The target was a response regulator from Bradyrhizobium, and the sequence used may represent a single domain of it.

Target sequence: MQGTGVTILVVEDEQLIRDMVADALSDGGFEAEVAVSGEDAVSLLQGNQTKYRALVTDINLFGKLDGWQVGHRARELNPDISVIYMTGAAADQWPAHGVPNSILLTKPFAPAQIVTAVAQLLNTGTPPAQS

The starting binder was a nanobody (VHH) with this sequence: EVQLVESGGGVVQPGGSLRLSCAASGFTFSDSWMYWYRQAAGIERELIASITNRGKPYYVDSVKGRFTISRDNSENTMYLQMNSLRAEDTGLYYCATDGYIGGLPFLVWGQGTLVTVSS

Predicted structure:
């Protein structure tokens, strides 16, 4: 287990998805902290710019900031942060709005896809299983 | 091969109950998370409930308190008990789980079972 040193920030305004993603990440050996809005996410990132190794964000968030803006802000505050986007309707916007070297997961997706995406970005390219 | 077969759908009056089953084969069921999705006409599939390998359930707000997801690892079967059914619950109900190709996960789907709530 990678333990308490690897914290993932999850930005999701739907409680089901937020709770399920956080639990999937915990089962995968990560610590998850949750934000319910883009504004909350940016506040957490500003408060400790190196705490979060990865950002998992929905694109459509209530409030003024969408997930594209959160992803860009996260990279401005921490250029090394890994970014995973979750989207239903906005997938065609990812080439123009996604930060470099991010992963896009289109709904419907399995929570295990999020864990694998985080592990891949943090491990930089080795698939989780070889056989 | 991973196979998921839903059953238990049918026609029911508002306020009625149905129990859906998903029989699974071709993978280690007890290690896997299982999902129920619903698709109404003209709408994309939506996740409505899930259950972890350890039996922890999750529900969207629209079904919470009315639907109960469960699993029986000895039978490789997941269930969805649907109570207090409403017209908006009408749709095709899919069982799903994580599949893997080369260690990369994707959703594997059943063919669906139709639930119609009408008077």
């Amino acid at each position: 287990m990678q333990g308490t040193g690897v914290t993932i920030l999850v930005v999701e305004d739907e409680q089901l998805i937020r709770d399920m993603v956080a639990d999937a990440l915990s089962d995968g050996g990560f610590e998850a902290e949750v934000a319910v809005s883009g504004e909350d996410a940016v506040s957490l990132l500003q408060g400790n710019q190196t705490k979060y190794r990865a950002l998992v964000t929905d694109i459509n968030l209530f409030g003024k900031l969408d997930g594209w803006q959160v992803g860009h802000r996260a990279r401005e505050l921490n250029p090394d942060i890994s970014v995973i986007y979750m989207t239903g309707a906005a997938a065609d916007q990812w080439p123009a709005h996604g930060v470099p070297n991010s992963i896009l997961l289109t709904k419907p997706f399995a929570p295990a896809q999020i864990v694998t995406a985080v592990a891949q970005l943090l491990n930089t390219g080795t698939p989780p299983a070889q056989s | 091969e991973v196979q998921l077969v839903e059953s238990g759908g049918g026609v029911v009056q508002p306020g009625g109950s149905l129990r859906l089953s998903c029989a699974a084969s071709g993978f280690t069921f007890s290690d896997s998370w299982m999902y129920w999705y619903r698709q109404a006409a003209g709408i994309e599939r939506e996740l409505i409930a899930s259950i972890t390998n350890r039996g922890k359930p999750y529900y969207v707000d629209s079904v919470k308190g009315r639907f109960t997801i469960s699993r029986d690892n000895s039978e490789n079967t997941m269930y969805l008990q649907m109570n207090s059914l409403r017209a908006e619950d009408t749709g095709l109900y899919y069982c799903a789980t994580d599949g893997y190709i080369g260690g990369l996960p994707f959703l594997v789907w059943g063919q669906g079972t139709l639930v119609t709530v009408s008077s």

The site on the target comprised two stretches. One ran from Glu14 into a helix bearing the hydrophobic Leu16, Ile17, Met20 and Ala24 and the acidic Asp19, Asp23 and Asp27. The other ran from a loop of Pro108, Phe109 and Ala110 into a helix bearing Pro111, Ala112, Gln113 and Thr116. Numbering here is sequential along each chain and follows no antibody scheme.

All structures were computed models, and all binding outcomes were predictions drawn from them, with nothing measured. The starting design, which had no reliable placement on the target, served as the first running best.

Introducing p.Tyr35Lys into the binder's CDR1 gave looser predicted binding. The mutation traded an aromatic ring for a flexible, positively charged chain. Neither design could be placed with confidence, so contacts could not explain the difference, and Tyr35 stayed.

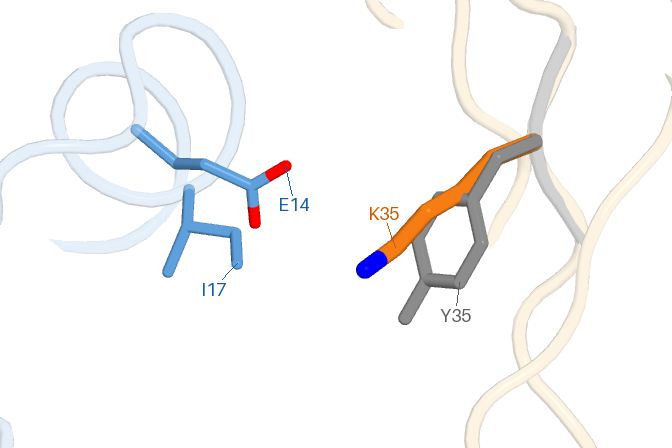
The p.Tyr35Lys mutation is shown near target Glu14 and Ile17, with the old binder laid onto the new pose and, as in all close-ups, the old side chain gray, the new one orange and target residues blue. Throughout, dashed lines are the polar contacts of just the one model drawn; the description keeps to bonds found in a majority of the models.

As far as predicted binding went, p.Ser50Leu in CDR2 together with p.Gly102Asn in CDR3 was beneficial. The binder now took a defined position, with its Leu50 resting against target Met20, while its Asn102 made no consistent contact. Leucine offers a methionine the nonpolar surface that serine lacks, which suggested a reason for the gain, although the two mutations were not tested separately. Both were carried forward in the new running best.

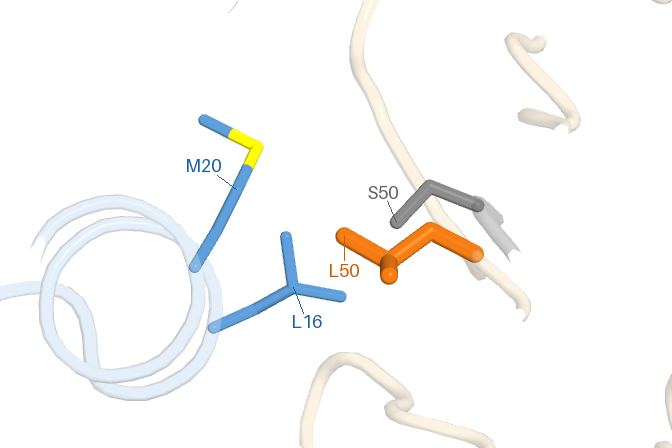
The p.Ser50Leu mutation is shown with target Leu16 and Met20.

Compared with the running best, p.Pro105Ala with p.Phe106Glu in CDR3 produced looser modelled binding. Binder Pro105 had lain against target Ala112, Gln113 and Thr116, whereas alanine reached only Gln113. Binder Phe106 had grazed target Ala110 and Gln113, and glutamate grazed only the latter.

The binder also shifted. Its Tyr35 met target Ala110, its Leu50 met Pro111, and its Tyr37 hydrogen-bonded to the backbone of Phe109. In exchange, binder Trp33 left target Asp23, and binder Leu47 left Leu16 and Met20. The new contacts apparently did not repay the losses, and neither mutation was kept.

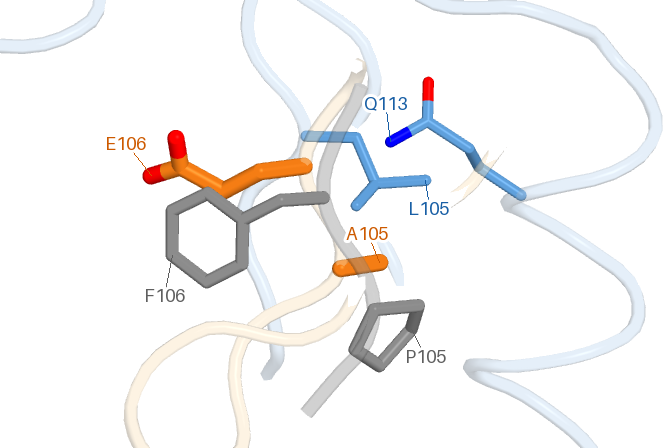
The p.Pro105Ala and p.Phe106Glu mutations are shown with target Leu105 and Gln113, the old binder laid onto the new pose.

For p.Tyr59Trp in CDR2 with p.Leu107Met in CDR3, expected binding was far lower. Binder Tyr59 had only brushed target Leu16, but binder Leu107 had fitted against the target loop of Pro108, Phe109 and Ala110. The mutant had no dependable pose. A more flexible methionine may have fitted that loop poorly, or the bulky tryptophan may have been hard to accommodate. Both were dropped.

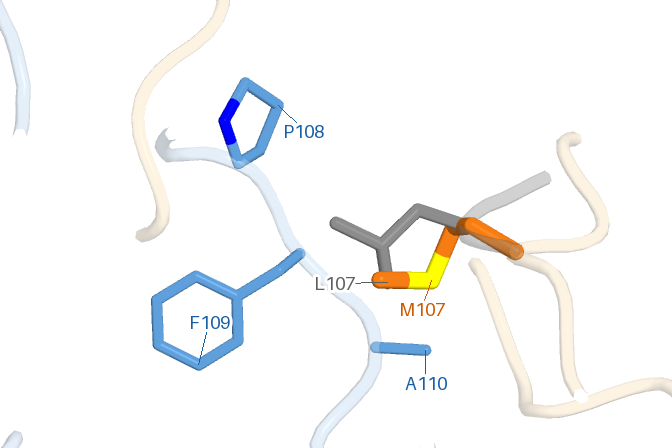
The p.Leu107Met mutation is shown with target Pro108, Phe109 and Ala110.

Predicted engagement of the target by the p.Leu104Met mutant waned. In CDR3, Leu104 had made glancing contact with target Thr116, and methionine touched Thr116 and Gln120 just as lightly. The longer reach brought no firm packing, but these contacts did not clearly explain the loss. Leu104 remained.

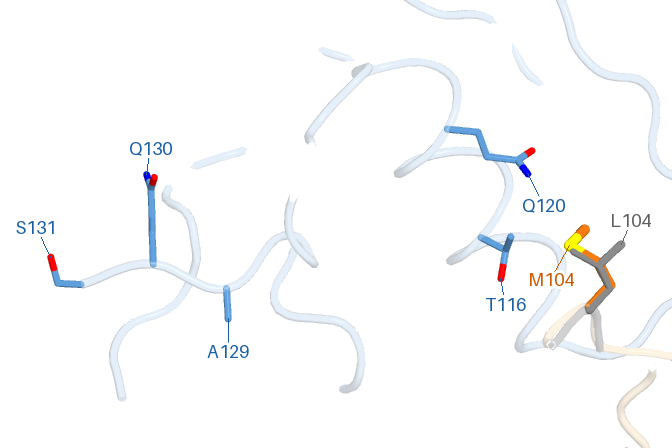
The p.Leu104Met mutation is shown with target Thr116, Gln120, Ala129, Gln130 and Ser131.

For p.Phe106Tyr, the computed call was binding greatly weakened relative to the running best. Binder Phe106 had only skimmed target Ala110 and Gln113, yet one added hydroxyl left the mutant without a trustworthy placement. A polar group may have been unwelcome there, as the earlier glutamate also hinted, though such light contacts did not account for so large an effect. Phenylalanine was retained.

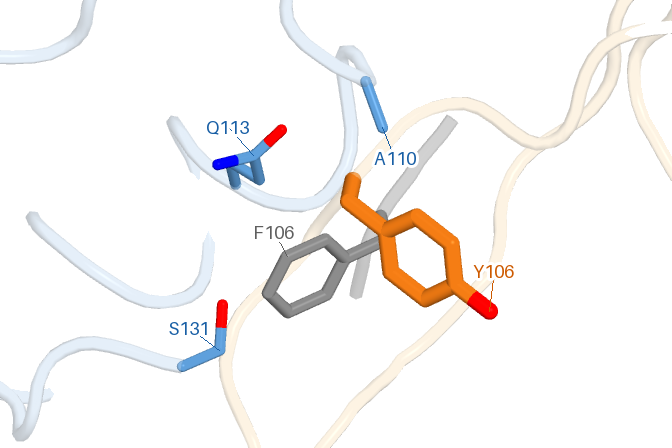
The p.Phe106Tyr mutation is shown with target Ala110, Gln113 and Ser131, the mutant laid onto the earlier design's pose.

Introducing p.Leu50Ser with p.Leu104Ile gave much looser predicted binding. The first mutation removed the leucine that had covered target Met20, and the second altered the branching of a side chain that had grazed target Thr116. Like the starting design, which also had Ser50, this mutant could not be placed reliably. That fitted a role for binder Leu50 without isolating it, and the running best was unchanged.

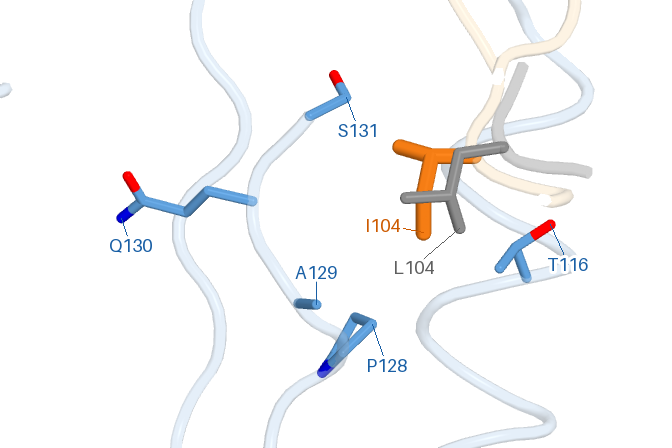
The p.Leu104Ile mutation is shown with target Thr116, Pro128, Ala129, Gln130 and Ser131, the mutant laid onto the earlier design's pose.

As far as modelled binding went, p.Thr52Asn in CDR2 was strongly beneficial. Binder Thr52 had made no lasting contact, whereas asparagine hydrogen-bonded to target Asp23. Nearby, binder Arg54 gained a salt bridge with target Asp27. Asparagine's amide reaches farther than threonine's hydroxyl and can donate a hydrogen bond to a carboxylate, which probably helped settle CDR2 against the acidic side of the helix. This mutant became the running best.

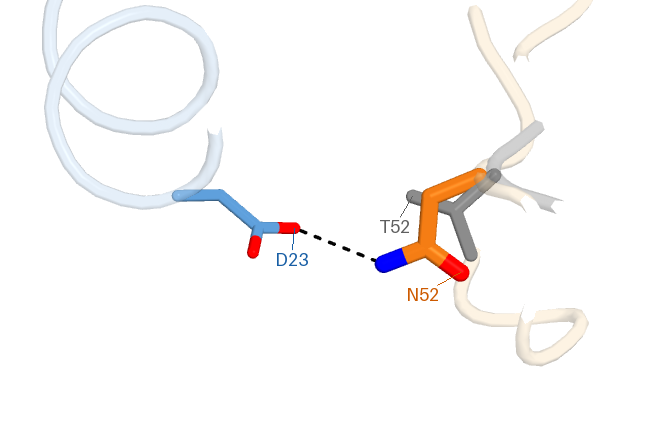
The p.Thr52Asn mutation is shown with target Asp23.

Against that running best, p.Trp33Leu in CDR1 with p.Leu107Trp in CDR3 produced far looser predicted binding. Binder Trp33 had spanned both stretches of the site, touching target Asp23, Ala24 and Pro111, while binder Leu107 had sat on the loop from Pro108 to Ala110. No convincing pose survived. Leucine may have been too small for the first role or tryptophan too large for the second, and the pair was discarded.

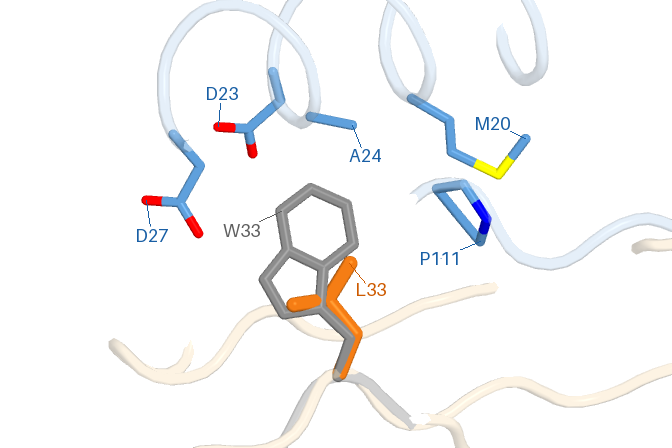
The p.Trp33Leu mutation is shown with target Met20, Asp23, Ala24, Asp27 and Pro111, the mutant laid onto the earlier design's pose.

For p.Leu107Val alone, computed binding was far lower. Where leucine had nestled against target Pro108, Phe109 and Ala110, the valine mutant had no well-defined position. Valine is also hydrophobic, but it is shorter and branches closer to the backbone, so the loop seemed to need leucine's particular shape. That reading also fitted the double mutants carrying methionine and tryptophan here. Leu107 stayed.

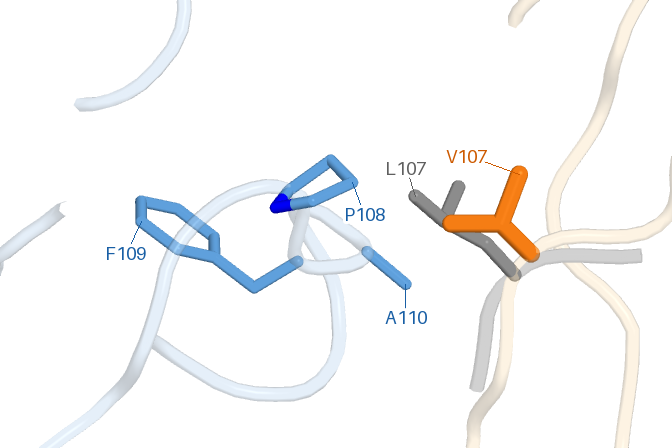
The p.Leu107Val mutation is shown with target Pro108, Phe109 and Ala110.

Expected engagement by the p.Tyr100Pro mutant waned sharply. In CDR3, Tyr100 had only brushed target Ala112, yet with proline the binder's placement became uncertain. Losing so faint a contact hardly explained this. Removing the ring or constraining the backbone may have changed the shape of CDR3, and the mutation was not kept.

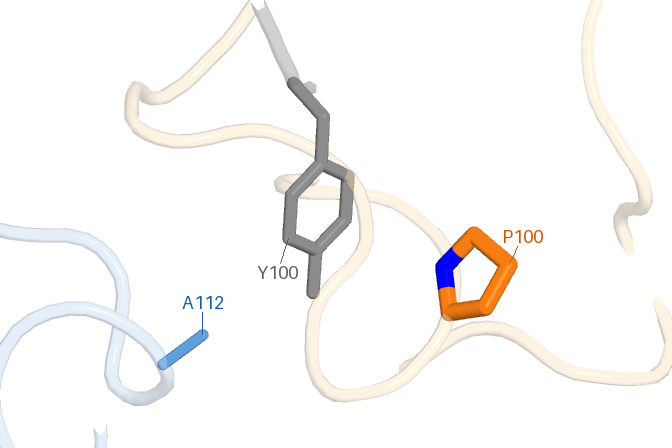
The p.Tyr100Pro mutation is shown with target Ala112, the mutant laid onto the earlier design's pose.

For p.Trp33Arg, the predicted call was binding about level with the running best. Tryptophan had lain across target Asp23, Ala24 and Pro111. Arginine kept Ala24, gave up Pro111 and formed salt bridges with Asp23 and Asp27. Binder Tyr35 also settled onto target Met20, and binder Tyr100 onto Ala112. Charged groups must shed water to pair, so the new interactions may only have offset the loss of the broad ring. Trp33 remained in the running best.

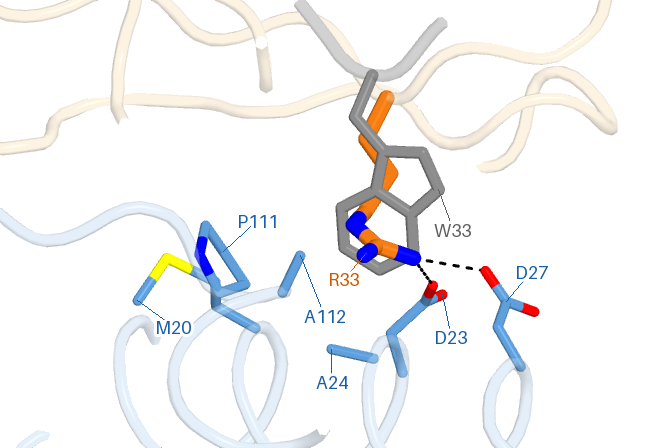
The p.Trp33Arg mutation is shown with target Met20, Asp23, Ala24, Asp27, Pro111 and Ala112.

Introducing p.Tyr100Thr gave much looser modelled binding. Tyrosine's light touch on target Ala112 disappeared, and threonine found no stable contact of its own. Since threonine lacks proline's backbone constraint, the two results together suggested that the tyrosine side chain itself mattered, perhaps as a support for CDR3. Tyr100 was retained.

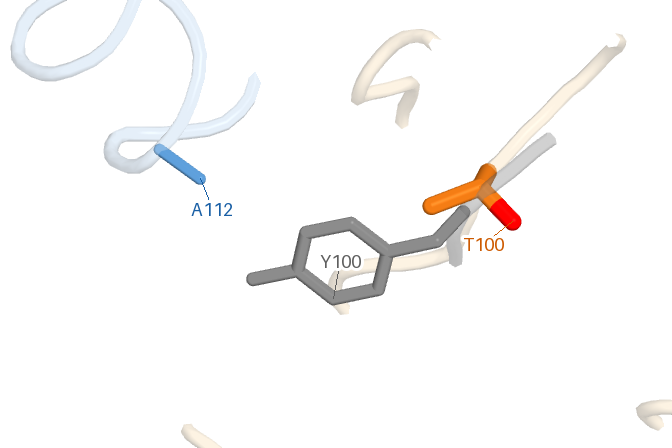
The p.Tyr100Thr mutation is shown with target Ala112.

As far as predicted binding went, p.Asn52Thr with p.Asn53Asp in CDR2 was detrimental. Restoring threonine removed the hydrogen bond to target Asp23. Binder Asn53 had grazed target Asp27, and aspartate now put a second negative charge beside that acid. Binder Trp33 gained contact with target Met20, and binder Lys56 a salt bridge with Asp23, but these apparently fell short of compensating. The lost bond and the repulsion could each have contributed, and neither mutation was carried forward.

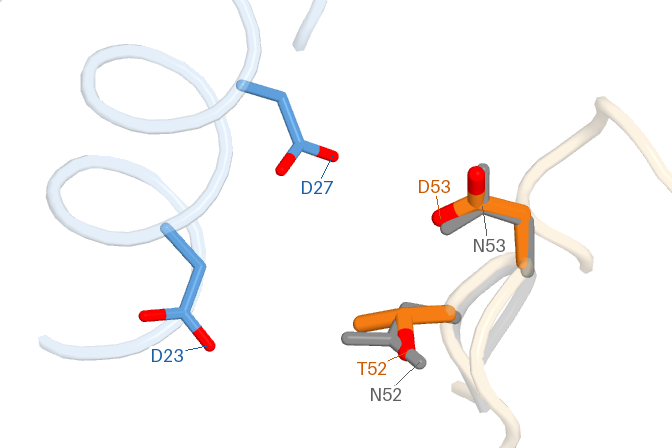
The p.Asn53Asp and p.Asn52Thr mutations are shown with target Asp23 and Asp27.

Compared with the running best, p.Tyr58Leu in CDR2 produced tighter predicted binding. Tyrosine had rested on target Leu16, Asp19 and Asp23 and hydrogen-bonded to Asp23. Leucine kept Leu16 and Asp19 and added Met20. Target Asp23 also lost its hydrogen bond from binder Asn52, but gained a salt bridge with binder Lys56. The likely advantage was a better match of chemistry, with leucine on the hydrophobic patch and lysine on the acid. This mutation was kept.

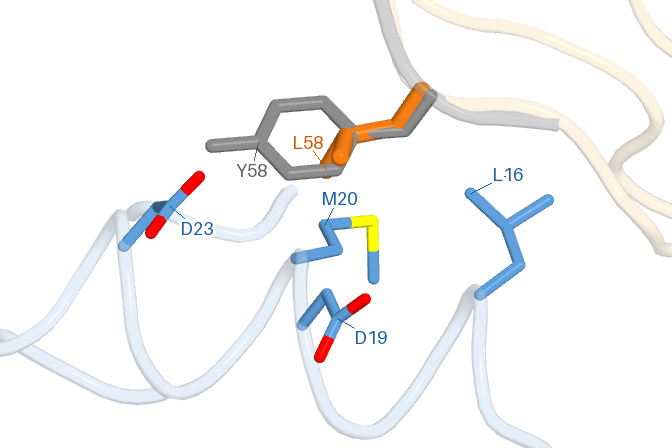
The p.Tyr58Leu mutation is shown with target Leu16, Asp19, Met20 and Asp23.

The best design overall carried p.Ser50Leu, p.Thr52Asn, p.Tyr58Leu and p.Gly102Asn. It had a confidently modelled interface and was predicted to bind far better than the start.

Final sequence: EVQLVESGGGVVQPGGSLRLSCAASGFTFSDSWMYWYRQAAGIERELIALINNRGKPLYVDSVKGRFTISRDNSENTMYLQMNSLRAEDTGLYYCATDGYINGLPFLVWGQGTLVTVSS

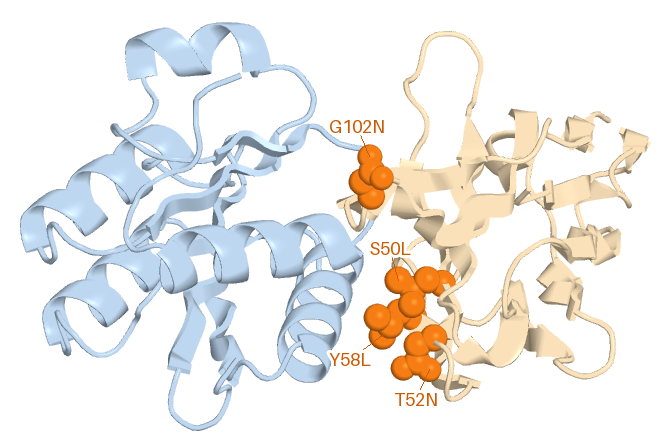
The whole final complex is shown with the target pale blue, the binder pale orange and the side chains that differ from the start as orange spheres.

The predictions favored a binder that covered both nonpolar parts of the site. Binder Leu47, Leu50 and Leu58 gathered on the patch formed by target Leu16 and Met20. Binder Leu107 fitted the target loop from Pro108 to Ala110, with framework Tyr37 and Trp109 also on Pro108. Binder Trp33 and Tyr35 met target Pro111, and binder Pro105 lay farther along that helix.

Opposite target Asp23 and Asp27, they favored positive charges and hydrogen-bond donors. Binder Lys56 and Arg54 supplied the final salt bridges, and arginine did about as well as tryptophan at position 33. Asparagine was preferred to threonine at position 52, although its own hydrogen bond did not persist.

The predictions argued against reshaping binder Leu107, putting lysine at position 35 and, less certainly, placing an acid beside target Asp27. They also favored keeping binder Tyr100, Leu104 and Phe106, which made little contact with the target yet lost predicted binding in every mutant that replaced them.